User: How does a binder grip a site where greasy side chains and a strand's hydrogen-bonding edge lie among charged residues? The target is the UPF0102 protein EYQ77_06945 from Gammaproteobacteria, and the design is a 93-residue minibinder.

Target sequence: MTQGTPPKEISSGAVAEEIAHNFLITRGLSPLDRNYRTHFGEIDLIMKDNKTLVFIEVRYRSYDHFGSAAESITKKKQNRIIQTAQHFIMSHQVTEAIRFDVVAVAPGTSKKMTCNWIKNVFQDCL

Starting binder: MDPYDVADRIGFSPALIDYLRRRYGDRVHVFRDSSGYLMLTLPKRDNPNEFFAYQLLPPGADPSSFDAEEFLRALKDWDPDFPEDEFEDLLNQ

Modelled complex:
């Protein structure tokens, strides 16, 4: 149980997730769920892009790795994301087309971040 | 929220607002995140899936605390076509 303690340091992962979430809303996506967790794993963001249900992994990377790391999800991590998405699909009786996207976030200076939205990263997975 | 109305209220110079309108148009977005930070995003002109995200103001901050020079330096670093010869005008109107 979290106690609403005042020293809520903005973790790099939490900041990245919030930036990705708000950016995708400005691109027309509608929020559906966040931090959907099963014993298989967790999905950071679940959103709707028109008629497509989008499962989104947000990746915060050090400055050195942000470009090359955008697509470097390990096979094991990919499988966990897919299994978690399958659980969501069955539990919510999803009939829409689905897609997996990544938002890669690299820190810049103290107030600046640079981001890259990569659509449809797990092809042929469902 | 209209990003240019927000920009005017926190003290962007008229020149900077005009520059952002000309260069980015309706692709400038401003929002308040769940922690209360006032955020701005700009897509890259040649790849709209790449974007610059910037913290304009922390939660509860007085609009007069906005540092336009710091923002312009971040924008200059981000946009390779930033007009260096207009920096002082964009800052000072």
């Amino acid at each position: 149980m979290t106690q609403g303690t005042p020293p809520k340091e903005i973790s790099s992962g939490a900041v990245a997730e919030e930036i990705a979430h708000n950016f995708l809303i400005t691109r027309g996506l509608s929020p559906l769920d966040r931090n959907y967790r099963t014993h298989f794993g967790e999905i950071d963001l679940i959103m709707k892009d028109n008629k497509t249900l989008v499962f989104i992994e947000v990746r915060y990377r050090s400055y050195d790795h942000f470009g090359s790391a955008a697509e470097s999800i390990t096979k094991k991590k990919q499988n966990r994301i897919i299994q978690t998405a399958q659980h969501f699909i069955m539990s919510h009786q999803v009939t829409e087309a689905i897609r997996f996207d990544v938002v890669a976030v690299a820190p810049g200076t103290s107030k600046k971040m640079t981001c890259n939205w990569i659509k449809n990263v797990f092809q042929d997975c469902l | 929220m209209d990003p240019y109305d927000v920009a005017d209220r926190i003290g962007f110079s008229p020149a900077l607002i005009d520059y952002l309108r000309r260069r980015y148009g309706d692709r400038v977005h401003v929002f308040r995140d769940s922690s209360g930070y006032l955020m701005l995003t700009l897509p890259k002109r040649d790849n709209p899936n790449e974007f610059f995200a910037y913290q304009l103001l922390p939660p509860g901050a007085d609009p007069s605390s906005f540092d336009a020079e710091e923002f312009l330096r971040a924008l200059k670093d981000w946009d390779p076509d930033f007009p260096e010869d207009e920096f002082e005008d964009l800052l000072n109107q």

Model: It has to replace the water it displaces with suitable partners, polar or nonpolar. All structures and outcomes here are computed, and none has been measured. Each variant makes one substitution in the working design, meaning the best binder so far, and is compared with it.

User: Is E70F good or bad for binding?

Model: Bad, by a large predicted margin. Binder E70, in helix 3, lies against target K111 and forms a salt bridge with it. Phenylalanine cannot pair with that charge, which may explain why the variant has no reliable modelled placement on the target.

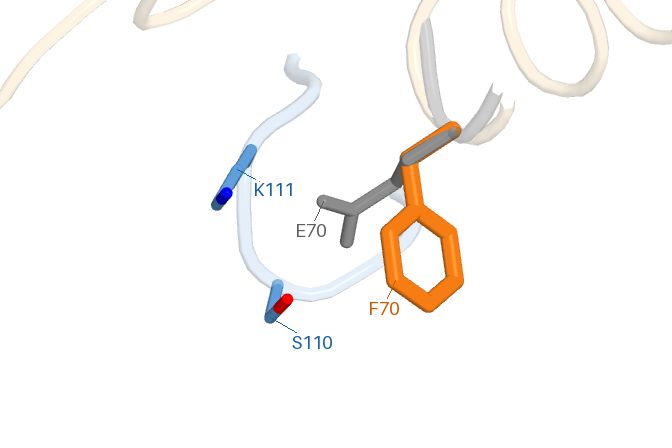
E70F is overlaid on the earlier pose, with the old side chain gray, the new one orange, and target S110 and K111 blue. Each close-up shows one of several predicted models, with close polar atoms joined by dashes; a bond that most other predictions lack is treated as absent in the text.

User: Tell me plainly whether F31V helps or harms binding.

Model: It harms predicted binding greatly. The binder's F31 ring, on strand 1, rests against target N22. Valine is shorter and probably cannot cover that part of the target helix, and no convincing complex emerges.

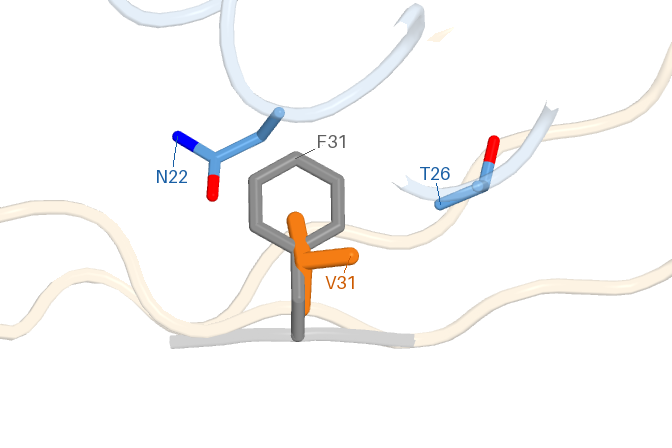
F31V is overlaid on the earlier pose beside target N22 and T26.

User: Which way does F51D shift affinity?

Model: Downward; affinity is predicted to drop. Binder F51, on strand 3, nestles against target I19, F23 and C115 and shares a backbone hydrogen bond with C115. Aspartate would put a charge into this greasy patch, a likely reason the binding arrangement becomes uncertain.

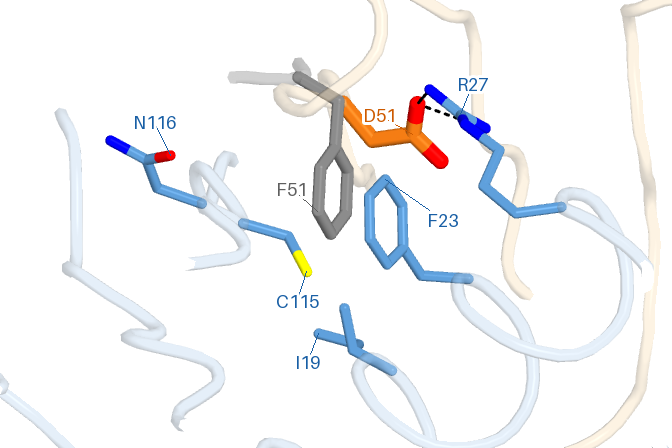
F51D is shown with target I19, F23, R27, C115 and N116.

User: Is the K44L variant predicted to be the better binder?

Model: No, it is predicted to be far worse. K44 sits in a binder loop with no consistent target contact, yet the leucine variant cannot be placed with confidence. The contacts do not explain this result.

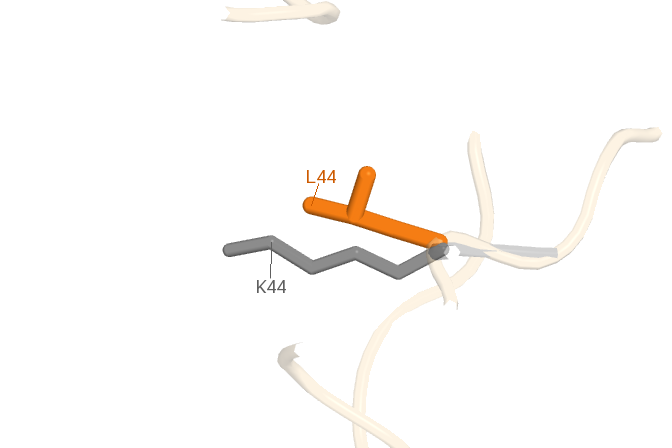
K44L is overlaid on the earlier pose, with no target residue close enough to draw.

User: State whether S34D is favourable or unfavourable for binding.

Model: Unfavourable, in the prediction. Binder S34, in a loop, only grazes target E18, and with aspartate the complex is poorly defined. Repulsion between neighbouring carboxylates is a plausible cause.

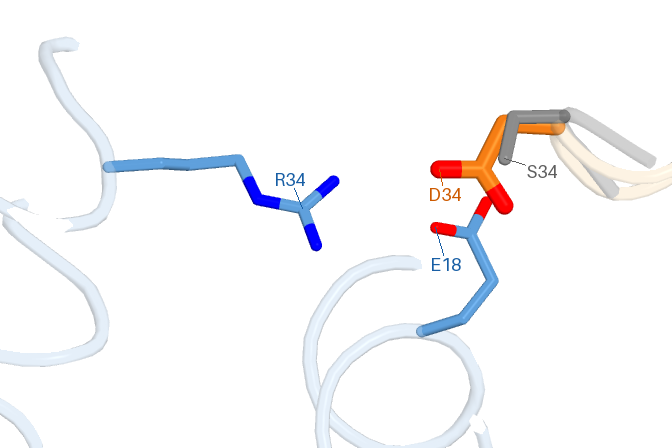
Binder S34D is overlaid on the earlier pose near the target's E18 and R34.

User: Is H29L good or bad for binding?

Model: Bad; predicted binding is much poorer. Binder H29, on strand 1, leans on target T26, while the leucine variant has no dependable pose. The flat shape or polarity of histidine may suit threonine better than a branched hydrocarbon does.

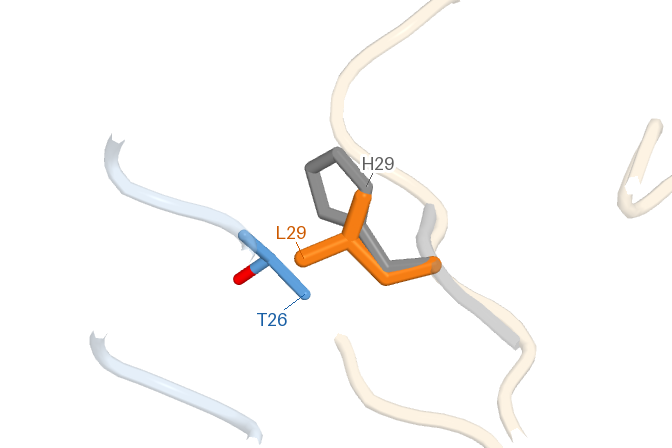
H29L is overlaid on the earlier pose next to target T26.

User: Does D33A help or harm binding?

Model: It helps predicted binding greatly, and this variant becomes the working design. D33, on binder strand 1, presses against target E18, placing like charges together. Alanine only brushes E18, so the gain plausibly comes from relieving repulsion. Elsewhere, binder S35 gains contact with target I10, and binder F51 with target V103.

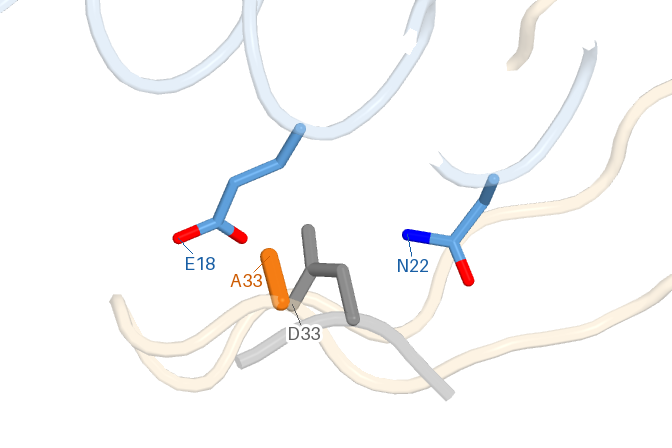
D33A is shown with target E18 and N22.

User: Predict the direction in which E50N shifts affinity.

Model: Neither direction; predicted affinity is about the same. On binder strand 3, glutamate and asparagine alike only skim target C115 and N116, so the charge seems to matter little. Binder A74 picks up contact with target K112 without evident benefit, and E50 stays.

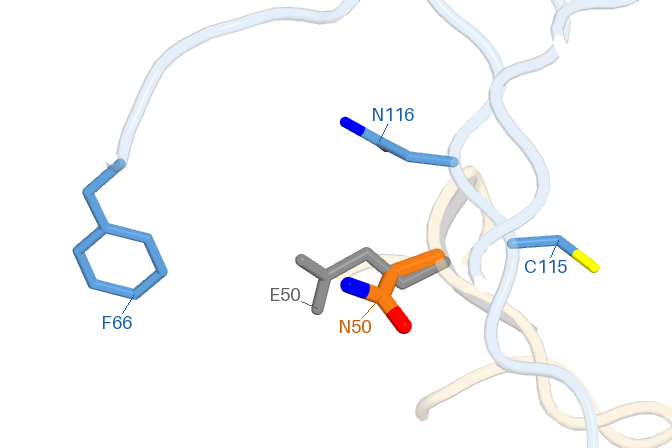
E50N is shown with target F66, C115 and N116.

User: Is E70Y predicted to give the better binder?

Model: No, a far worse one is predicted. Tyrosine has a polar hydroxyl but no negative charge to replace the salt bridge from binder E70 to target K111. As with phenylalanine, the variant lacks a trustworthy pose.

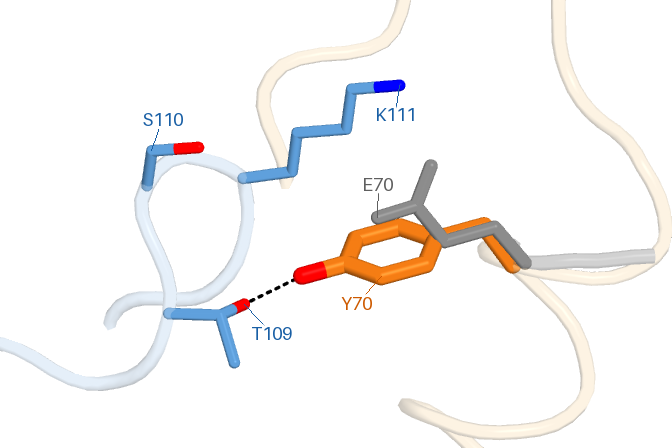
E70Y is shown with target T109, S110 and K111.

User: Is A53I favourable or unfavourable for binding?

Model: Strongly unfavourable, as modelled. Binder A53, on strand 3, touches target I19 while its backbone hydrogen-bonds to that of target M113. With isoleucine, no clear binding mode remains. The paired strands probably leave too little room for a branched side chain, even in hydrophobic surroundings.

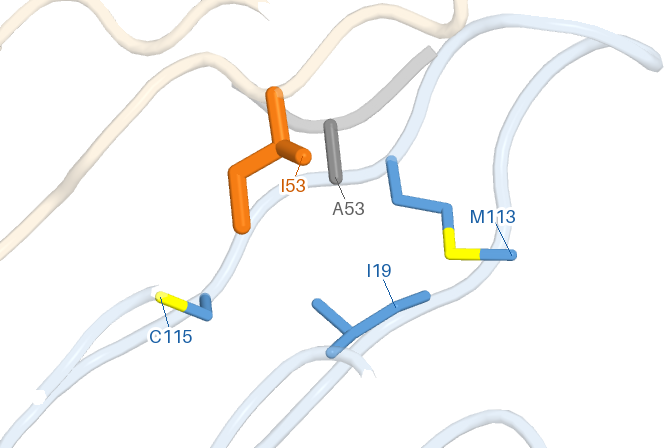
A53I is shown with target I19, M113 and C115.

User: Good or bad for binding: E70L?

Model: Bad, with a large predicted loss. Leucine cannot keep binder E70's salt bridge to target K111, and the placement is again unreliable. Since aliphatic and aromatic replacements fare alike, the missing charge is the likeliest common cause.

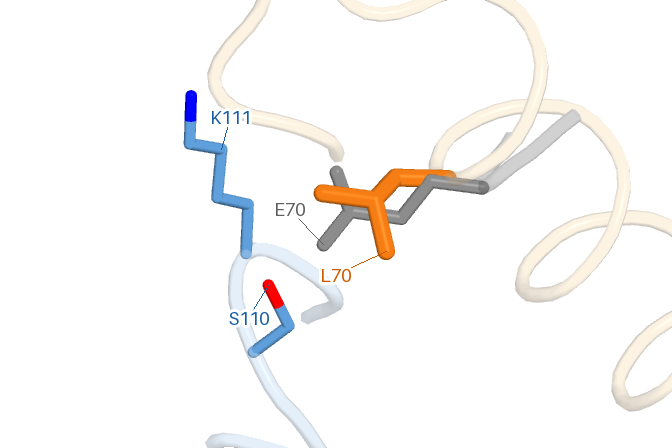
E70L is shown with target S110 and K111.

User: Tell me whether F52M helps or harms binding.

Model: It helps, according to the prediction, and joins D33A in the working design. Both phenylalanine and methionine at this position on binder strand 3 lie against target K112. The flexible methionine may fit the lysine's hydrocarbon stem better, but the contacts alone do not explain the gain.

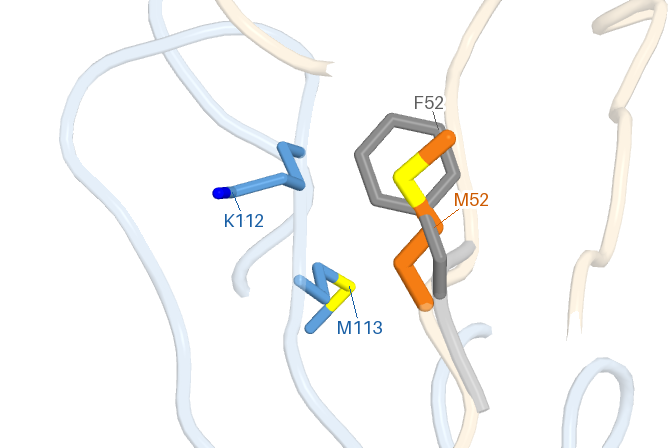
F52M is shown with target K112 and M113.

User: In which direction does E50R move affinity?

Model: Neither; affinity is expected to stay roughly level, so E50 remains. Arginine makes the same glancing contact with target C115 and N116 as glutamate. Tolerance of a charge reversal suggests that this binder side chain contributes little.

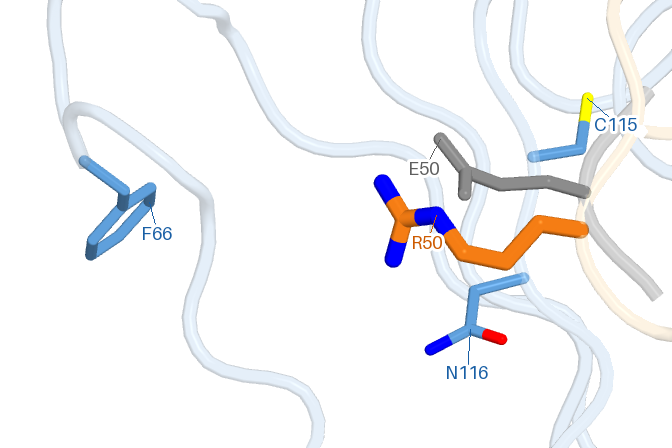
E50R is shown with target F66, C115 and N116.

User: Is the S34K variant predicted to bind better?

Model: No, it is predicted to be comparable, and S34 stays. In the working design, binder S34 now hydrogen-bonds to target E18 through backbone and side chain. Lysine instead rests against E18 without a salt bridge, apparently an even trade. Unlike aspartate, it brings no negative charge toward E18.

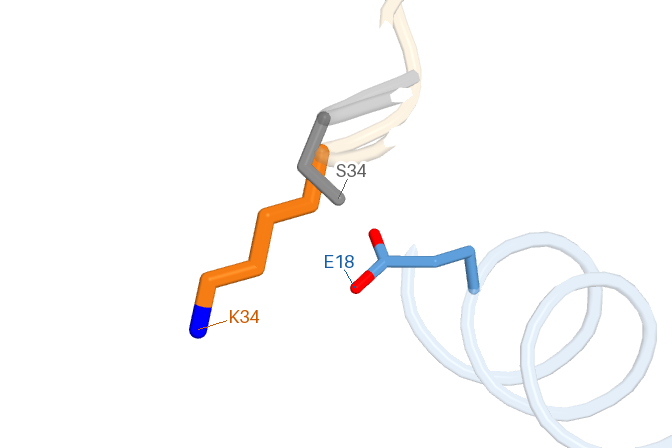
S34K is shown with target E18.

User: State whether Y54A is favourable or unfavourable.

Model: Unfavourable for predicted binding. Binder Y54, on strand 3, lies across target K111 and K112, whereas alanine scarcely reaches either. The broad ring probably offers a useful surface for the nonpolar stems of these lysines.

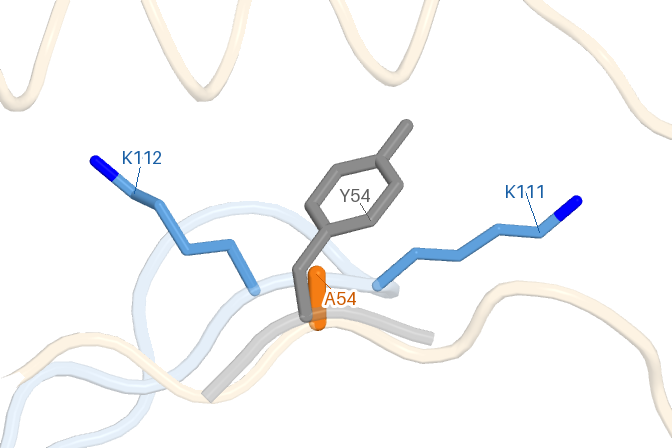
Y54A is shown with target K111 and K112.

User: Is D77Y good or bad for binding?

Model: Bad, as computed. Binder D77, in helix 3, forms a salt bridge with target K112, which tyrosine hardly contacts. Binder F51 also loses its contact with target V103. Added bulk seems a poor exchange for the charge pair.

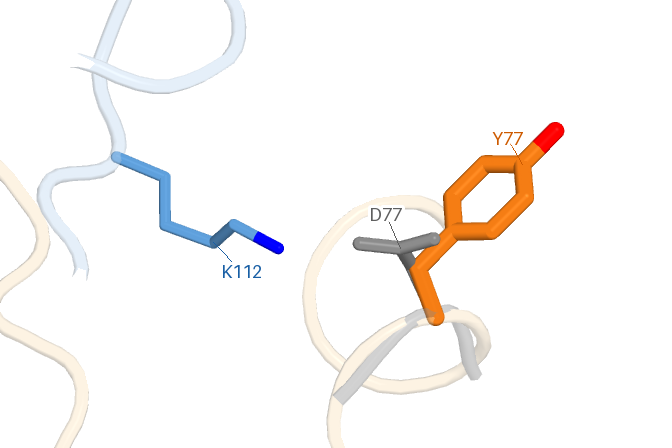
D77Y is shown with target K112.

User: Does Y54H help or harm binding?

Model: It harms predicted binding. Histidine keeps binder Y54's packing against target K111 but loses that against K112. Together with the alanine variant, this suggests the position needs a side chain large enough to span both lysines.

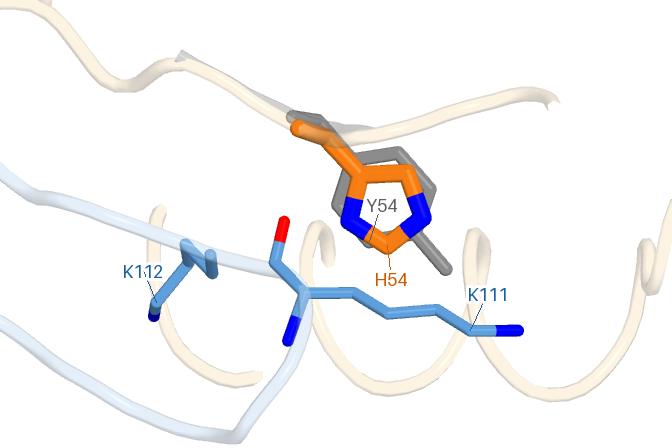
Y54H is shown with target K111 and K112.

User: Which design ranks best overall?

Model: The one carrying D33A and F52M. It is predicted to bind far better than the start, and its interface is modelled with confidence.

Its sequence is: MDPYDVADRIGFSPALIDYLRRRYGDRVHVFRASSGYLMLTLPKRDNPNEFMAYQLLPPGADPSSFDAEEFLRALKDWDPDFPEDEFEDLLNQ

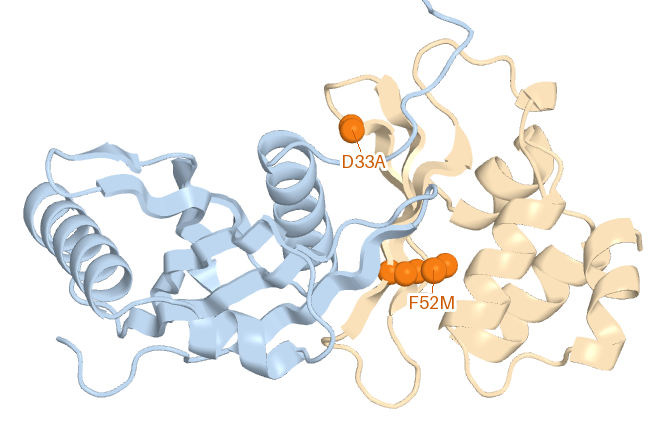
The whole final complex is shown with the target pale blue, the binder pale orange, and the D33A and F52M side chains as orange spheres.

User: What does this target want from a binder?

Model: The predictions favour a binder strand paired with the target's strand edge, with backbone hydrogen bonds from binder N49, F51, A53 and Q55 to target W117, C115, M113 and K111, respectively. Facing the greasy patch around target I19, they favour a large hydrophobic residue at binder position 51 and a small one at 53. Against the target helix, the rings of binder H29 and F31 fare much better than the aliphatic replacements tried.

Target K111 and K112 appear to want both charge pairing and nonpolar cover: acids at binder positions 70 and 77, a broad ring at 54, and methionine over phenylalanine at 52. Near target E18, the predictions favour a small neutral residue at binder position 33 and accept serine or lysine at 34. Binder position 50 tolerates either charge, while K44 is worth keeping for reasons the contacts do not reveal.

The predictions argue against acids beside target E18, an acid in the greasy patch, bulk at binder position 53, a smaller side chain at 54, and trading either salt bridge for hydrophobic surface.